User: Which surface does this nanobody cover on its target, a putative pterin-4-alpha-carbinolamine dehydratase from Actinomycetes?

Target: MAERITPEEFTQSDGVGDWTAEATSAHAVFATGSFAAGVELVNEIGILADDANHHPDVLLTYPTVTVTLSTHEVDGLSERDVDMARRISKAAKVLGITAGG

Starting nanobody: QVQLVESGGGLVQAGGSLRLSCAASGLDLSNYSVAWFRRAPGKEREFVAAIRWENGKTYYADSVKGRFTISRDHAKNTVSLQMNSLRPEDTAVYYCAANRFGLAAFVDENDPSVYWGQGTRVTVSA

In silico complex, binder last:
């Protein structure tokens, strides 16, 4: 069972430095620089999401991919969001994509 | 039986070069992404380089860009890592890995979809 965590607990977790936590969600903006690089990142995010059975909202635009995480079961954030945020950031790093947009 | 075997490790002085090779048996690498990772003593495994076999697109960690080159050999079903301008901080066991679905699987070292080799030791002396 997922347990709700605070935005402060999310932010203090290791490996989520790319992410900004709000009241019920956390997001990261990845500077992809081209639509093709964005599609590549979205495909890798899809693999991670299906593997974890935990799916973010993803907005693909020409210069960026914006990823938003939340845990609907708790109407907020959980450790599942922390874990997925870490994995997405690592995948972006492998692809040479930096956060910040 | 799927097997990845790394070779080419050894002892080299700083500034020198080594070429690592990863040979596959039991799978056709043309359907895979192939990556090199390394683990220094007391450190976590870290990403070094990757190639998508189908289109030859390559990816590098910032710490090795410009010094290391990953390449594929269709005839030998192998992937190589040319390591130039070696530094003592490159000392590690280097692991070859392959995954059919993409690069994201490599981020979890325990992911059962990833084939790992046994590793080859590289030591760079000052």
């Amino acid at each position: 069972m997922a347990e709700r965590i605070t935005p402060e607990e999310f932010t203090q977790s290791d490996g989520v430095g790319d992410w900004t936590a709000e009241a019920t969600s956390a997001h990261a903006v990845f500077a992809t620089g081209s639509f093709a690089a964005g599609v590549e990142l979205v495909n890798e995010i899809g693999i991670l999401a299906d593997d974890a059975n935990h799916h973010p909202d993803v907005l693909l635009t020409y210069p960026t991919v914006t990823v938003t995480l939340s845990t609907h079961e708790v109407d907020g954030l959980s450790e599942r969001d922390v874990d997925m945020a870490r994995r997405i950031s690592k995948a972006a790093k492998v692809l040479g994509i930096t956060a910040g947009g | 039986q799927v097997q990845l075997v790394e070779s080419g490790g050894g002892l080299v002085q700083a500034g020198g070069s080594l070429r690592l090779s990863c040979a596959a048996s039991g799978l056709d690498l043309s359907n895979y992404s192939v990556a090199w990772f390394r683990r220094a003593p007391g450190k976590e495994r870290e990403f070094v380089a990757a190639i998508r076999w189908e289109n030859g697109k390559t990816y590098y960690a910032d710490s090795v860009k410009g010094r290391f080159t990953i390449s594929r050999d269709h005839a030998k079903n192998t992937v190589s890592l040319q390591m130039n301008s070696l530094r003592p901080e490159d000392t590690a066991v280097y692991y070859c890995a392959a995954n059919r679905f993409g690069l994201a699987a490599f981020v979890d070292e325990n992911d059962p979809s990833v084939y790992w080799g046994q590793g080859t030791r590289v030591t760079v002396s000052a």

Reply: It covers a helical surface of charged and hydrophobic residues. All structures and binding outcomes here are predictions, with no measurements behind them. Numbering is sequential along each chain, not an antibody scheme.

In the binder's CDR2 loop, R52 forms salt bridges with target E40 and E44, while K57 and Y59 also engage E40. In CDR3, the backbones of L103 and A104 hydrogen-bond to target E44, and D108 pairs with target R87. Each trial mutates the parent, the best nanobody so far.

User: Would A to Y at position 104 improve on the start?

Reply: No, it is a large predicted setback. Alanine nestles against target E44 and L48, whereas the tyrosine variant cannot be placed reliably. The ring probably lacks room.

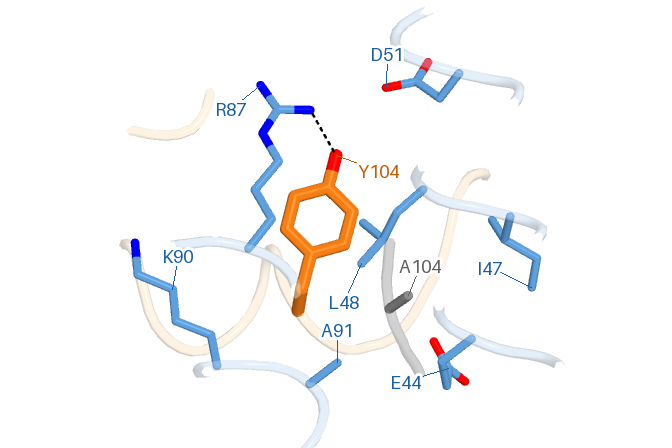
A to Y at position 104 near target E44 and L48, with the old side chain gray, the new orange and target residues blue. The close-ups each come from a single predicted structure, whose polar contacts are dashed; a bond that most other predictions lack is treated as absent in the text.

User: Is binding likely to be reinforced by R to Y at position 52 plus F to K at position 101?

Reply: No, likely undermined. Tyrosine cannot replace the salt bridges to target E40 and E44, while binder F101 only grazed target I47. The variant's placement is uncertain, and neither mutation can be blamed alone.

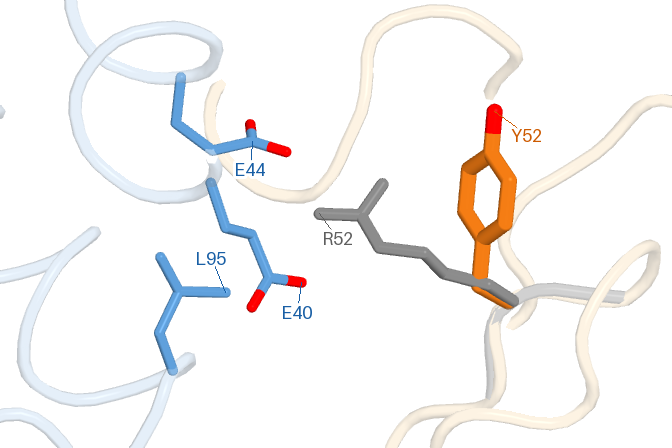
R to Y at position 52, overlaid on the parent's pose, near target E40 and E44.

User: How does the variant with F to R at position 101 bind?

Reply: More tightly in the prediction, so it becomes the parent. A glancing contact with target I47 gives way to a salt bridge with D51, and binder D108 now also rests against target R87. The positive charge may also offset repulsion between binder D111 and target D51.

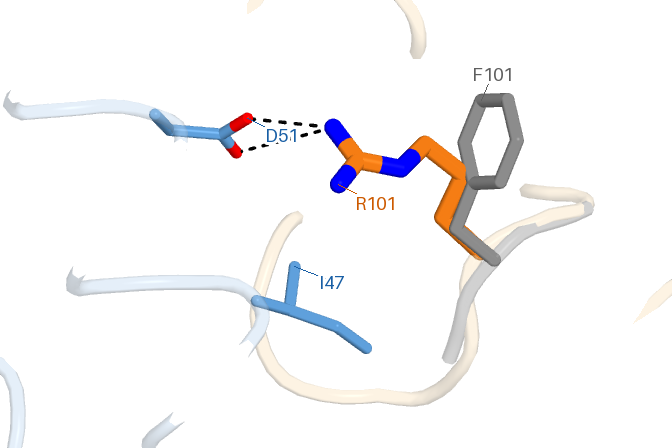
F to R at position 101, with target I47 and D51.

User: On this parent, does A to Y at position 104 improve, impair or maintain binding?

Reply: It likely impairs it severely. Alanine fits against target E44, I47 and L48, and tyrosine again leaves no dependable binding arrangement.

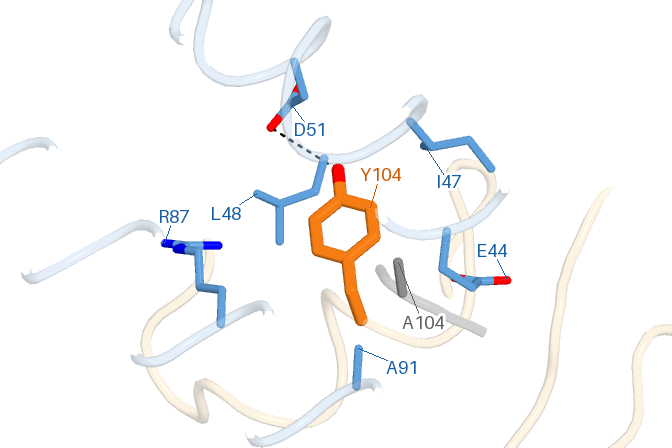
A to Y at position 104, with target E44, I47 and L48.

User: Would R to K at position 52 be an improvement?

Reply: No, a predicted setback. Lysine keeps the salt bridges to target E40 and E44, so the contacts do not explain the loss. Arginine's broader charged group may span the glutamates better.

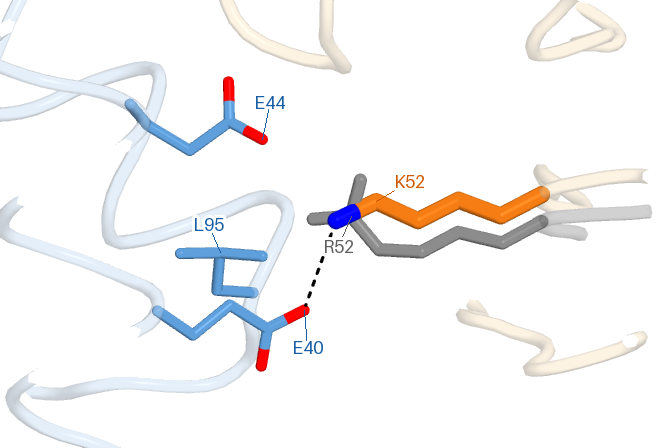
R to K at position 52, with target E40 and E44.

User: Is R to W at position 101 likely to reinforce the interaction?

Reply: No, it likely undermines it. Tryptophan gives up the salt bridge to target D51 and only brushes I47, while binder D108 loses its packing against target R87. Bulk seems a poor substitute for charge here.

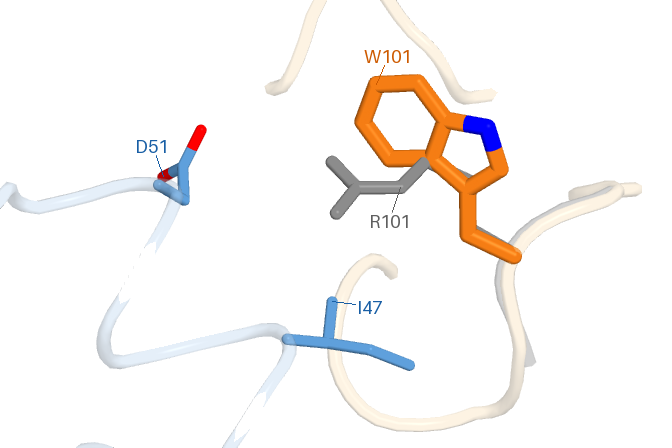
R to W at position 101, with target I47 and D51.

User: How does binding compare after D to T at position 28 and R to S at position 100?

Reply: It is predicted to be tighter, and both mutations carry forward. Neither position holds a lasting target contact before or after, though binder V107 gains packing against target A91. The effect may be indirect, and neither mutation can take sole credit.

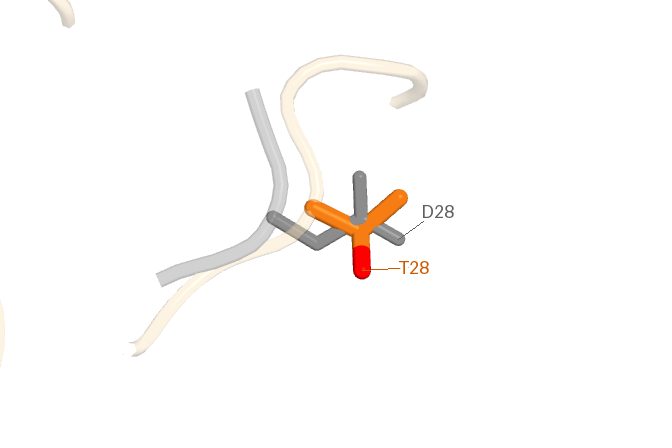
D to T at position 28, with no target residue close enough to draw.

User: What is your estimate for K to L at position 57 with A to G at position 104?

Reply: They likely impair binding greatly, and no reliable placement emerges. Leucine cannot keep the salt bridge to target E40, and glycine lacks the methyl group that alanine offers target E44, I47 and L48. Either loss could be responsible.

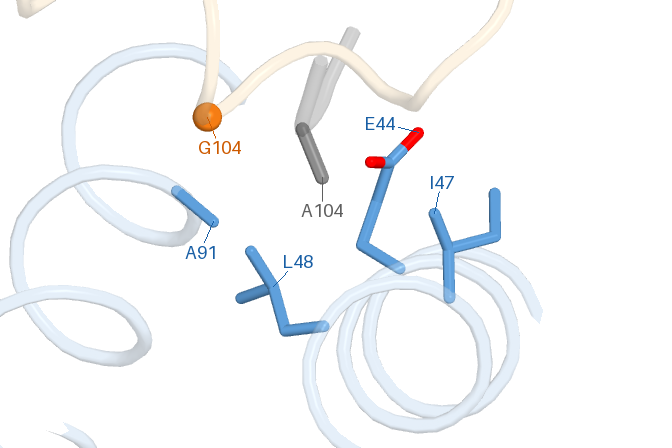
A to G at position 104, with target E44, I47 and L48.

User: Would A to F at position 104 give a better binder?

Reply: No, a large computed setback. The backbone hydrogen bond to target E44 survives, but packing shifts from E44, I47 and L48 to I47, L48 and D51. Binder V107 and D108 lose packing against target A91 and R87 respectively, suggesting that the ring displaces the loop.

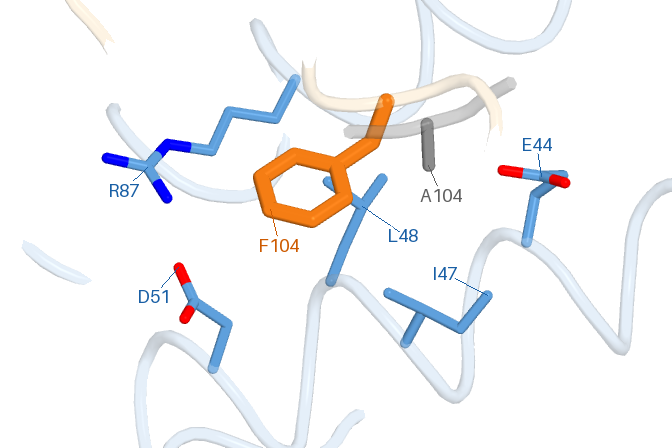
A to F at position 104, with target E44, I47, L48 and D51.

User: Is the interaction likely to be reinforced by R to S at position 101?

Reply: No, likely much undermined. Short, neutral serine skims target I47 and cannot form the salt bridge with D51. Binder D108 also stops packing against target R87.

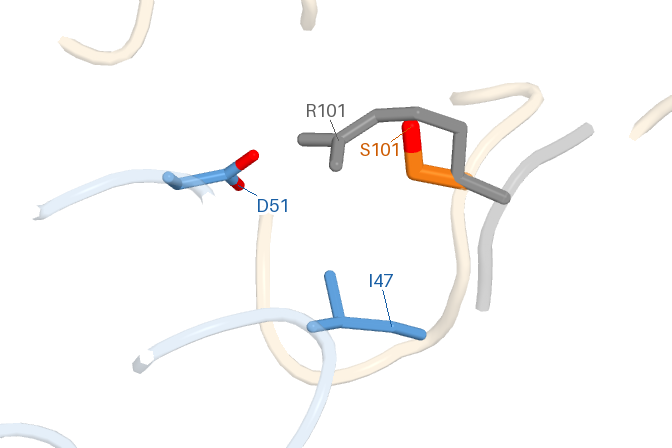
R to S at position 101, with target I47 and D51.

User: How does the variant with D to F at position 108 bind?

Reply: More weakly than the parent, as modelled. Phenylalanine lies against target L48, D51 and R87, but the salt bridge to R87 goes, as does binder V107's contact with target A91. Wider packing apparently does not repay those losses.

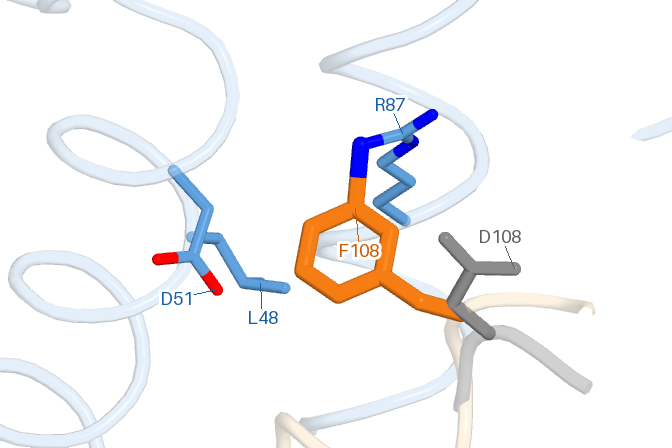
D to F at position 108, with target L48, D51 and R87.

User: Does G to Q at position 102 improve, impair or maintain binding?

Reply: It likely impairs it sharply. Glutamine presses against target E44 and I47, which glycine hardly reached, but binder A104 and V107 lose packing against target I47 and A91 respectively. The loop may need glycine's small size or flexibility.

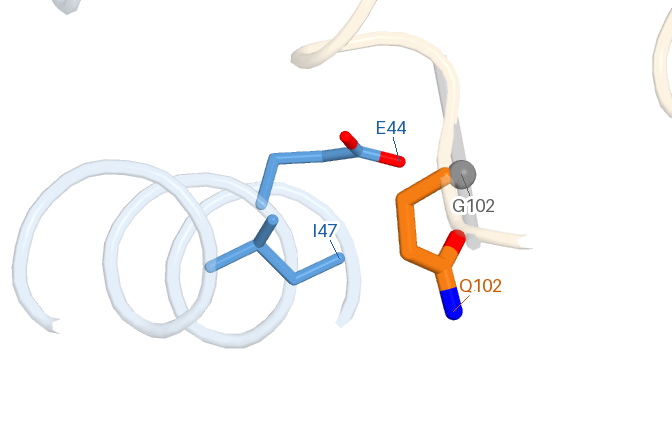
G to Q at position 102, with target E44 and I47.

User: Would A to V at position 105 improve on the parent?

Reply: Yes, it is a predicted improvement and becomes the new parent. Alanine had no stable target contact; valine lightly touches target I47, while binder A104 stops packing there. These small changes do not clearly explain the gain.

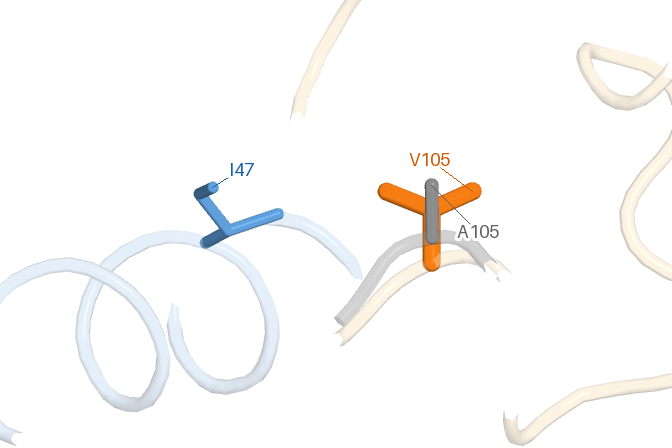
A to V at position 105, with target I47.

User: With that valine present, is R to S at position 101 likely to reinforce binding?

Reply: No, it likely undermines it badly. The salt bridge to target D51 again gives way to a faint touch on I47. Binder D108 also loses its salt bridge to target R87, and both it and V107 stop packing there, so R101 may help seat the rest of the loop.

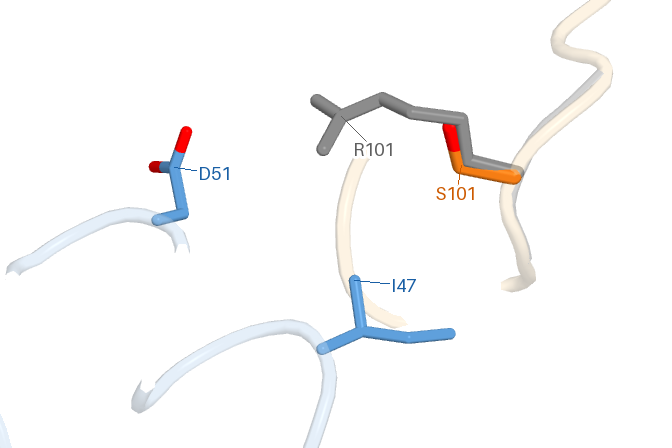
R to S at position 101, beside target I47 and D51.

User: How does R to Y at position 52, alone, compare with the parent?

Reply: Predicted binding is far weaker. Tyrosine merely grazes target E44, where arginine bridged both E40 and E44. This acidic patch appears to need a positive partner.

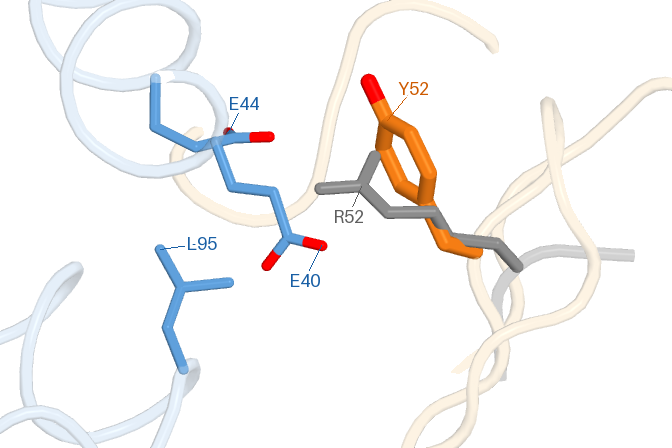
R to Y at position 52, with target E40 and E44.

User: What do you expect from Y to L at position 59?

Reply: It likely impairs binding heavily. Tyrosine hydrogen-bonds to target E40 and lies against E40 and L95. Leucine's side chain cannot make that bond, and the variant has no trustworthy placement.

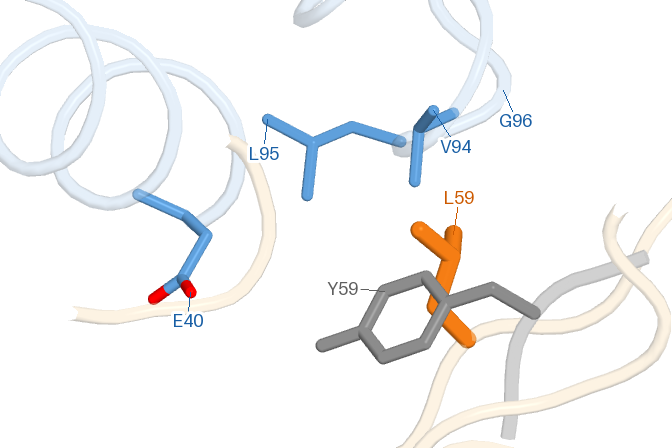
Y to L at position 59, with target E40, V94 and L95.

User: Would A to R at position 104 be an improvement?

Reply: No, a major predicted setback. Alanine sits against target E44 and L48, while the arginine variant finds no convincing fit. Size probably outweighs any attraction to nearby acidic residues.

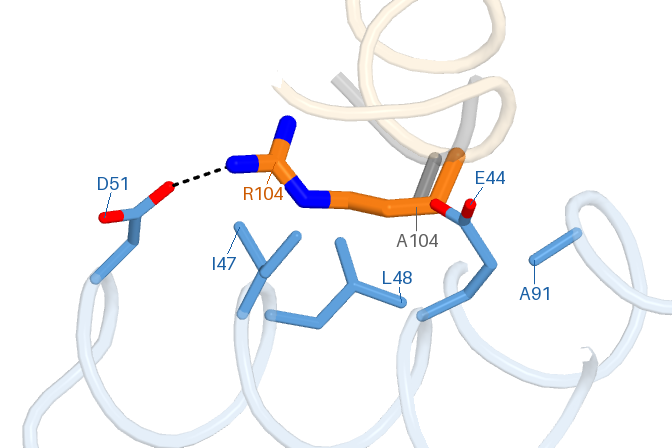
A to R at position 104, with target E44, L48 and D51.

User: Is Y to W at position 59 likely to reinforce the interaction?

Reply: No, it likely undermines it greatly. Tryptophan still meets target L95 but loses the hydrogen bond and packing with E40, and binder V107 stops packing against target R87. An aromatic ring alone seems insufficient.

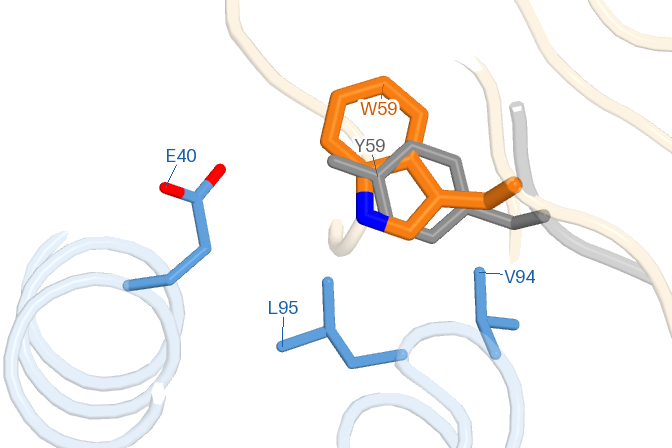
Y to W at position 59, with target E40, V94 and L95.

User: Which design ranks highest overall?

Reply: The one combining D to T at position 28, R to S at position 100, F to R at position 101 and A to V at position 105. Its predicted binding is far better than the start's, and its interface is confidently modelled.

Sequence: QVQLVESGGGLVQAGGSLRLSCAASGLTLSNYSVAWFRRAPGKEREFVAAIRWENGKTYYADSVKGRFTISRDHAKNTVSLQMNSLRPEDTAVYYCAANSRGLAVFVDENDPSVYWGQGTRVTVSA

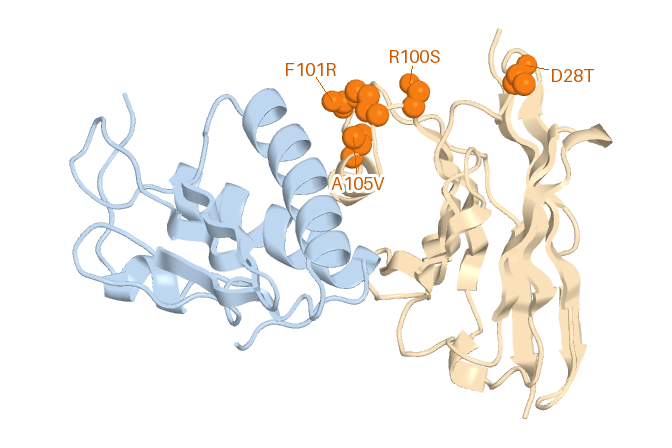
The final complex, with the target pale blue, the binder pale orange and side chains that differ from the start as orange spheres.

User: What does this target want from a binder?

Reply: The predictions favor complementary charges: binder R52 against target E40 and E44, where even lysine does worse, binder R101 against target D51, and binder D108 against target R87. They also favor tyrosine at binder position 59, which combines a hydrogen bond to target E40 with packing against L95.

Binder K57 pairs with target E40, binder F47 and L103 cover target V94, and binder V107 meets target R87, K90 and A91, though no trial isolates their roles.

In CDR3, the predictions prefer glycine at 102, alanine at 104 and valine at 105. They argue against enlarging 102 or 104, and against trading salt bridges for aromatic bulk.